# Designing a nanobody against a Spirochaetota nucleotidyl transferase domain

Binding to a surface that mixes hydrophobic and charged side chains means covering the former without stranding the latter away from water. That was the problem at this largely helical site on a polymerase nucleotidyl transferase domain-containing protein from Spirochaetota. All structures and effects on binding described here came from computation, with none measured experimentally.

Target: MDAFEKIRYNGIKIDKETITVIARKYGIKELSVFGSSIRDDFNENSDIDFLVVFDSSKEISLFDLLEIEQYFEDKLGRRVDLVEADGLVNPIRKKEILNTKMVLYVA

Starting nanobody: QVQLVESGGGLVRTGGSLRLSCAASGSISGFSYMKWYRQAPGLQREWIATIFSIDFVEYASSVEGRFTGSRENEETVYLYLNNLEPEDTAVYYCEVRDRLLNVSYWGQGTQVTVSS

In silico complex, binder last:
Amino acid sequence: MDAFEKIRYNGIKIDKETITVIARKYGIKELSVFGSSIRDDFNENSDIDFLVVFDSSKEISLFDLLEIEQYFEDKLGRRVDLVEADGLVNPIRKKEILNTKMVLYVA
Amino acid sequence: QVQLVESGGGLVRTGGSLRLSCAASGSISGFSYMKWYRQAPGLQREWIATIFSIDFVEYASSVEGRFTGSRENEETVYLYLNNLEPEDTAVYYCEVRDRLLNVSYWGQGTQVTVSS
């Protein structure tokens, strides 16, 4: 079951074209889902967790991250938590996320 | 409590231009963003543009290249309608999305009529 099929099972509907629009604007190299978004305990109170990797040539501000979250919240109709992979400093948490994530988009 | 007022609609000839404005009053968060829709008689409301809070504006394919959205400030956005055609005749609505409160506010609309 691919990432799109898995999150659709939880009622999360998004297509690759929608991701491509914002990925081109901000230089997103990879976008993945993790956490409750891909588990059976996902519910109406759950945020959608995205893990993002940007092109190393791009300078991404905190305001850029907020606008990307706003874009996905608009498309998905619920809260989104956008986590930057380079911002994961706890090695145990980082390993868990990287081992369990499901990739939606690669540039 | 937020009130939205659209303005700038009117009657123009084919090929003409208009500037619509949407002004919000009341308390909205600094992370609000604004959307433009239109509704022609007998049709469903059609999304036209989203003016996100920072730097991104997204357009429906039906208006891309002819319409331009811009933000003046946290409370006011514009929609520039260029090269208007009779098919653009509709009531134009603004929606403001308050991200922190997870609510939407709607205006009452402004009529745009494009004659041959």

Residues are numbered sequentially along each chain, without an antibody numbering scheme. In the starting model, the binder's CDR1 and CDR2 loops lay against the target helix carrying L66, E67, Q70, Y71 and D74, while CDR3 reached its E69 and E73. Every mutation was made in the binder and judged against the parent sequence, meaning the best design up to that point.

1. With Y33F, the variant was predicted to underperform the parent sequence by a wide margin. In CDR1, Y33 had rested against the target's Q70 and D74 and hydrogen-bonded to D74. Phenylalanine kept the ring but lacked the hydroxyl, and no reliable complex emerged, suggesting that the starting arrangement depended on that bond.

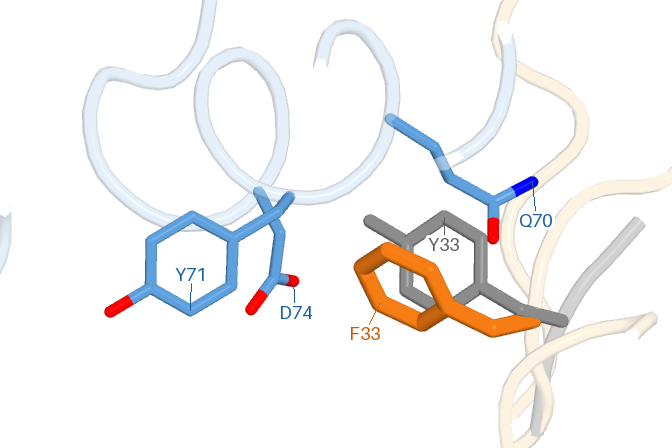
Y33F overlaid on the parent pose near Q70, Y71 and D74, with the old side chain gray, the new one orange and target residues blue. Here and below, any dashes link polar atoms that lie close in one sampled model; the text counts only contacts that most of the models share.

2. R97Y made the binder less potent in the prediction. Neither residue at this CDR3 position held a steady contact with the target, yet the binder's S53 lost its hydrogen bonds to Q70, and I54 its backbone bond to E67. The effect was probably indirect, through a shift in how CDR2 sat.

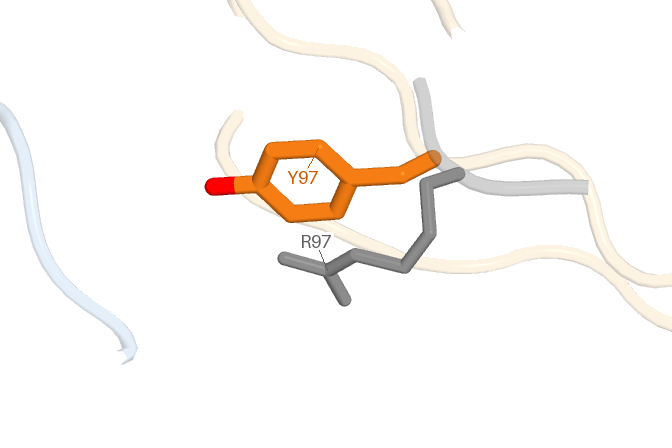
R97Y, with no target residue close enough to be drawn.

3. For F31I, the computed advantage went to the parent sequence. Like phenylalanine, isoleucine at this CDR1 position lay against the target's L66 and made a backbone hydrogen bond to Q70. The contacts therefore did not explain the loss, although a smaller, branched side chain may have covered the leucine less well.

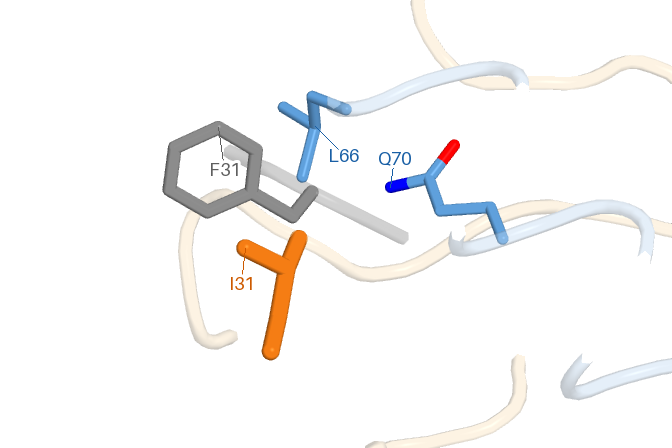
F31I beside the target's L66 and Q70.

4. The set F31M, S53L and R99S fell far short of the parent sequence in the model, with no dependable pose. It removed the ring on the target's L66, the CDR2 hydroxyl beside Q70, and the CDR3 arginine's salt bridges to E69 and E73. Their separate costs could not be distinguished.

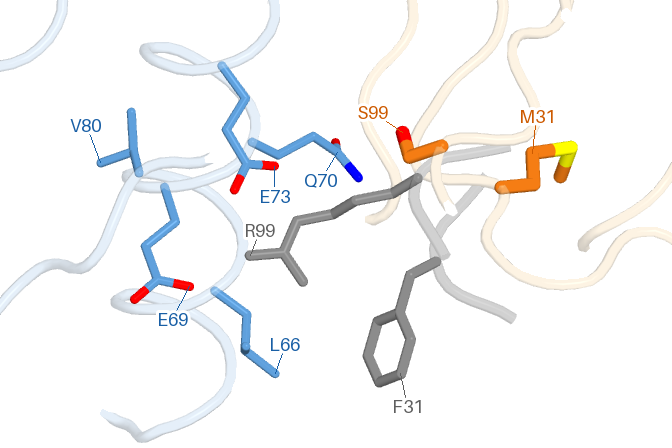
R99S and F31M overlaid on the parent pose near the target's L66, E69, Q70, E73 and V80.

5. Y33H was expected to leave the binder much less potent, and its placement became uncertain. Histidine can donate a hydrogen bond, but it is shorter than tyrosine and may have been unable to reach the target's D74 while staying against Q70.

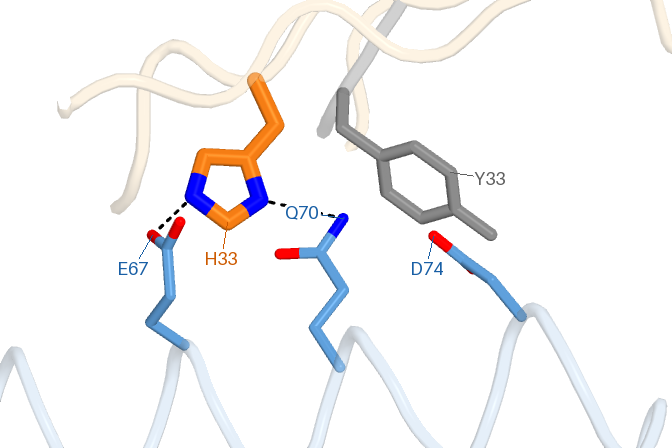
Y33H near the target's E67, Q70 and D74.

6. Against S53H, D55R and F56K together, the parent sequence held a large predicted advantage. In CDR2, S53 had bonded to the target's Q70, D55 had paired with K25, and F56 had nestled among V21, I22, K25, E67 and Y71. The variant found no convincing pose, perhaps because it brought positive charges toward K25 and a partly hydrophobic pocket.

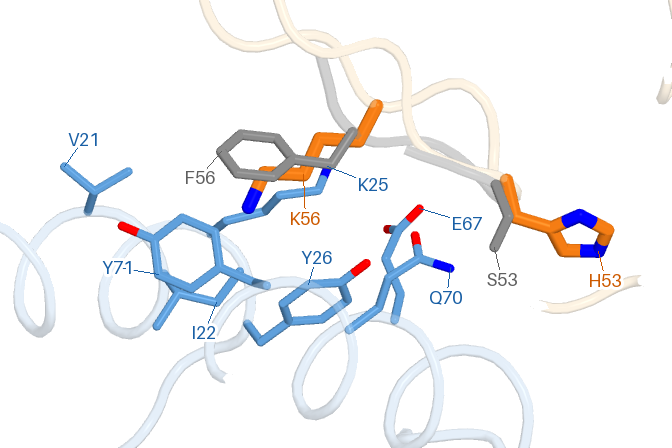
F56K and S53H overlaid on the parent pose near the target's V21, I22, K25, Y26, E67, Q70 and Y71.

7. F56L was computed to perform far worse than the parent sequence, with no well-defined complex. Leucine preserved hydrophobic character, so the pocket formed by the target's V21, I22, K25 and Y71 apparently needed more than that, most likely the size and flat face of a ring.

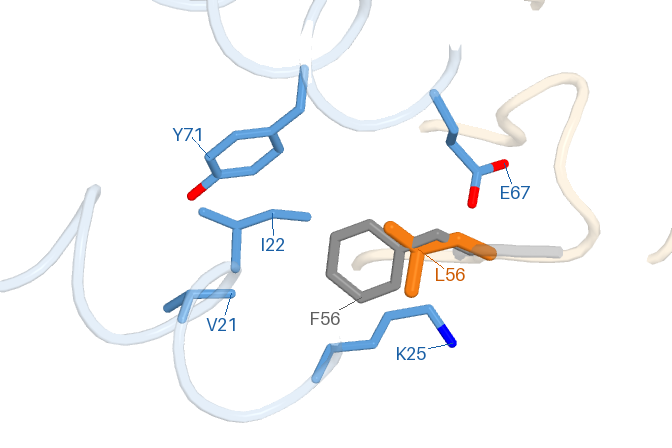
F56L overlaid on the parent pose near the target's V21, I22, K25, E67 and Y71.

8. Combining Y33F, I54M and R99Q sharply reduced predicted potency and left the pose unresolved. The variant gave up the hydroxyl bonded to the target's D74, altered the side chain lying on F63 and E67, and removed the charge facing E69 and E73. Y33F alone had been as damaging, so little could be learned about the other two.

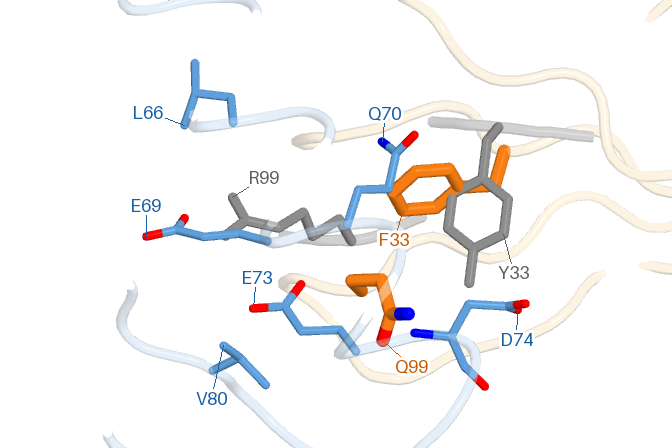
R99Q and Y33F overlaid on the parent pose near the target's L66, E69, Q70, E73, D74 and V80.

9. With S32R, the modelled comparison strongly favored the parent sequence. This CDR1 serine had only grazed the target's Q70, and the arginine variant could not be placed reliably. A long, charged side chain may have crowded its neighbors or been repelled by the target's R79.

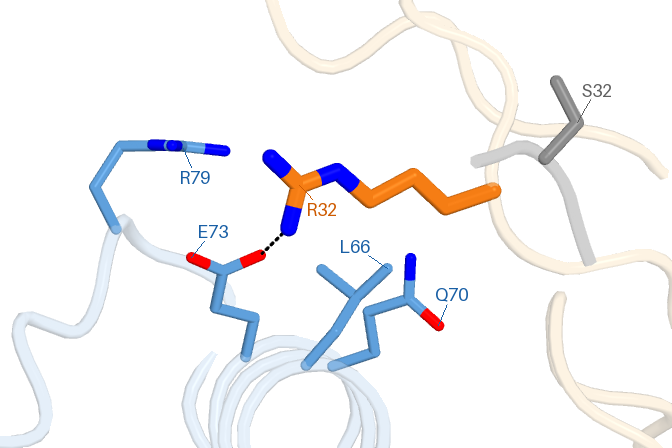
S32R near the target's L66, Q70, E73 and R79.

10. F52A, S53V and E58K together were predicted to roughly match the parent sequence, but in a different pose. F52 had covered the target's E67, Q70, Y71 and D74, and S53 had bonded to Q70; both replacements lay on F63 instead. Position 58 traded a salt bridge with K75 for one with E67 and also touched Q70. The tie thus said little about the original interface, and the parent sequence was retained.

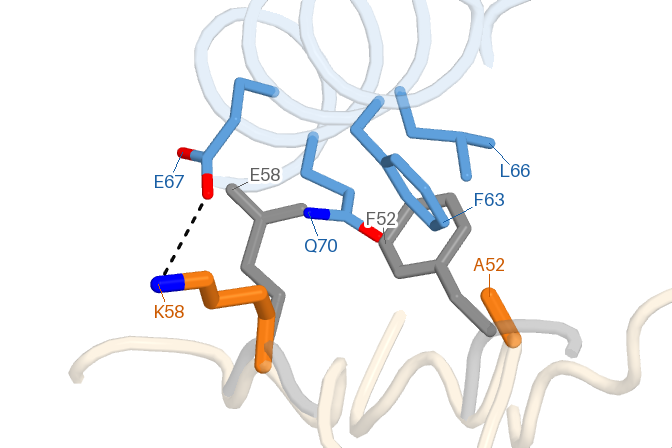
F52A and E58K near the target's F63, L66, E67 and Q70, with the old binder overlaid on the new pose.

11. Y33N left the binder far less potent by prediction, without a credible pose. Asparagine was polar but offered neither a ring to lay on the target's Q70 nor, presumably, the reach to bond with D74.

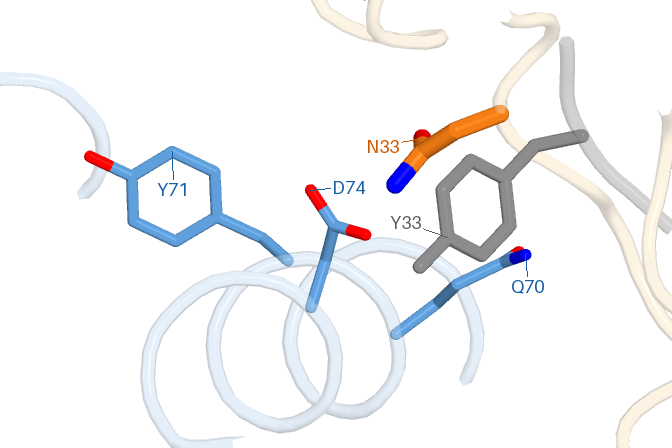
Y33N near the target's Q70, Y71 and D74.

12. For G30A, Y33F and R97Y together, the computed advantage went to the variant, which became the parent sequence. Positions 30 and 97 had lacked steady contacts; now A30 brushed the target's F63 and Y97 leaned on Q70. F33 lay over L66, E67 and Q70, leaving D74 to a hydrogen bond from the binder's T50 and contact with framework W47. The binder's F31 reached L62, while it and S53 lost their hydrogen bonds to Q70. Y33F and R97Y had each been unfavorable alone, so the gain seemed to depend on the combination, perhaps because D74 found new partners as hydrophobic packing spread.

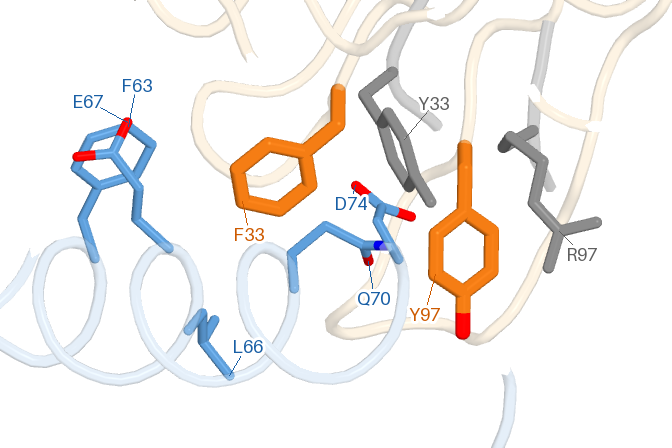
Y33F and R97Y among the target's F63, L66, E67, Q70 and D74.

13. The variant carrying A30M, T50K and E58K was predicted to trail the new parent sequence badly, and had no trustworthy pose. It enlarged the residue skimming the target's F63, replaced the threonine bonded to D74, and reversed the charge lying against Y71, D74 and K75. Lysines might have suited D74, but crowding or repulsion from K75 could have outweighed that.

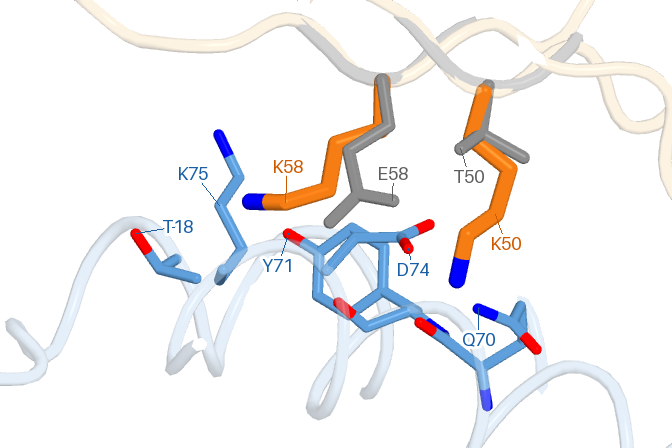
E58K and T50K overlaid on the parent pose near the target's T18, Q70, Y71, D74 and K75.

14. F31I, made in this parent sequence, greatly lowered the expected potency and yielded no settled complex. The ring now spanned the target's L62, F63 and L66. Isoleucine probably could not cover that broader patch, which would explain why it cost more than in variant 3.

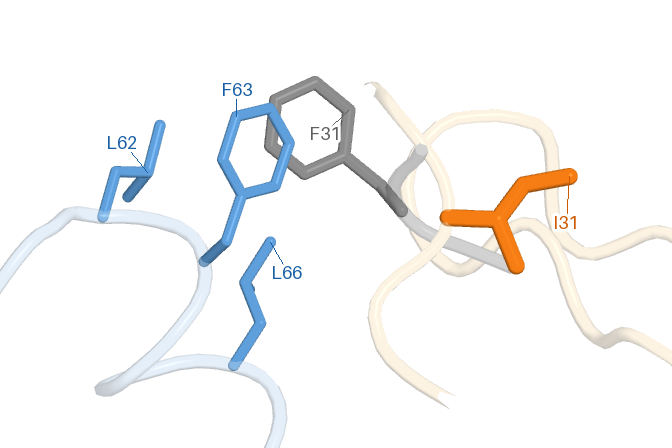
F31I against the target's L62, F63 and L66.

15. F52Y gave the predicted edge to the parent sequence. The CDR2 ring stayed on the target's Q70 and Y71, left E67, and gained a hydrogen bond to D74, while the binder's E58 paired with K75. However, T50 and W47 lost hold of D74, and F31 of L62. The new hydroxyl may have displaced better partners for the aspartate.

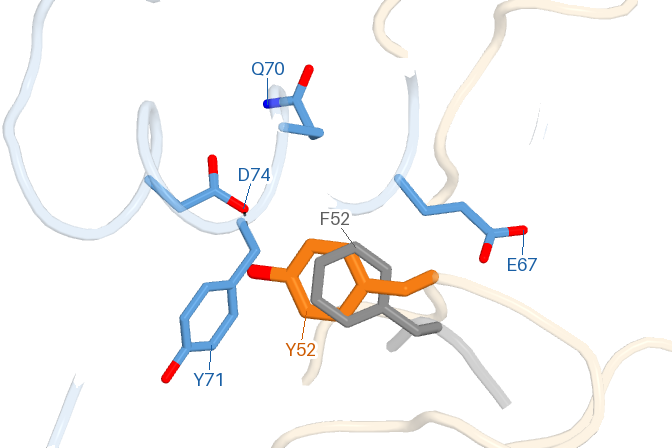
F52Y near the target's E67, Q70, Y71 and D74.

16. With E58S, the variant was predicted to outperform the parent sequence and took its place. The CDR2 glutamate had pressed against the target's Y71, D74 and K75, putting its negative charge close to that of D74. Serine touched only Y71, and the binder's W47 gained contact with K75. The small, neutral side chain probably relieved repulsion and made room for the tryptophan.

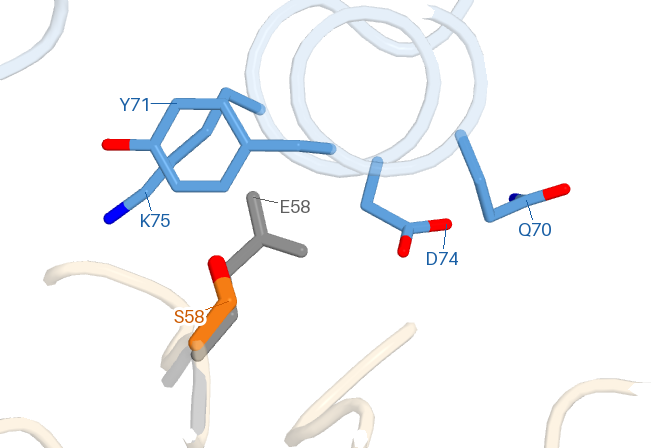
E58S near the target's Q70, Y71, D74 and K75.

17. K35R, F52S and S58Q together rendered the binder much less potent in the model. R35 in CDR1 kept the salt bridge to the target's D74, and Q58 stayed on Y71. S52 hydrogen-bonded to E67, but the ring's coverage of E67, Q70 and Y71 was gone. New contacts from the binder's S53 and I54 to E67, and R99 to Q70, did not compensate. Losing the ring was a plausible cause, though it was not tested alone.

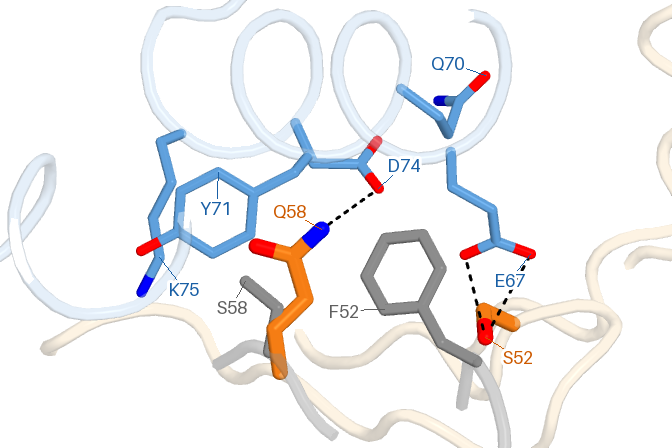
F52S and S58Q near the target's E67, Q70, Y71, D74 and K75.

The best design overall was variant 16, carrying G30A, Y33F, E58S and R97Y. It was predicted to bind far better than the starting nanobody, with a confidently modelled interface.

Final nanobody: QVQLVESGGGLVRTGGSLRLSCAASGSISAFSFMKWYRQAPGLQREWIATIFSIDFVSYASSVEGRFTGSRENEETVYLYLNNLEPEDTAVYYCEVYDRLLNVSYWGQGTQVTVSS

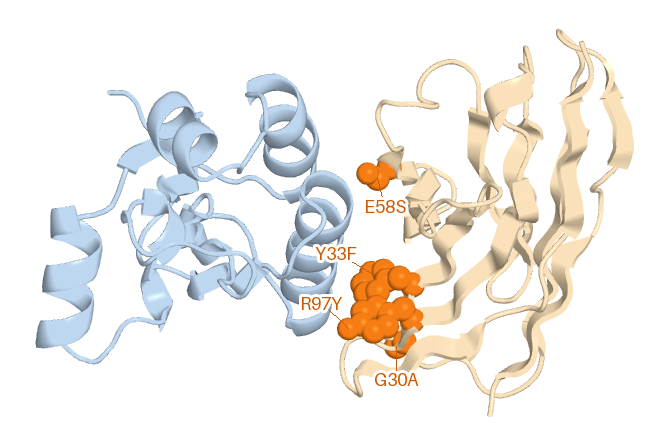
The final complex, with the target pale blue, the binder pale orange and side chains that differ from the start shown as orange spheres.

Against this target, the predictions favored a set of aromatic binder residues: F31 on the target's L62, F63 and L66, F52 across E67, Q70 and Y71, and F56 among V21, I22, K25 and Y71. Position 33 did best with a six-membered ring, tyrosine in the starting context and phenylalanine when accompanied by A30 and Y97.

Around those rings, the favored design gave the target's acids complementary partners: K35 and T50 for D74, and R99 for E69 and E73, although none of these was mutated alone. A small, neutral residue at binder position 58 suited the region where W47 met D74 and K75 and the binder's Y59 backbone bonded to K75. In this pose, the predictions argued against aliphatic replacements at 31 or 56, shorter polar residues at 33, arginine at 32, an added hydroxyl on the ring at 52, and a negative charge next to the target's D74.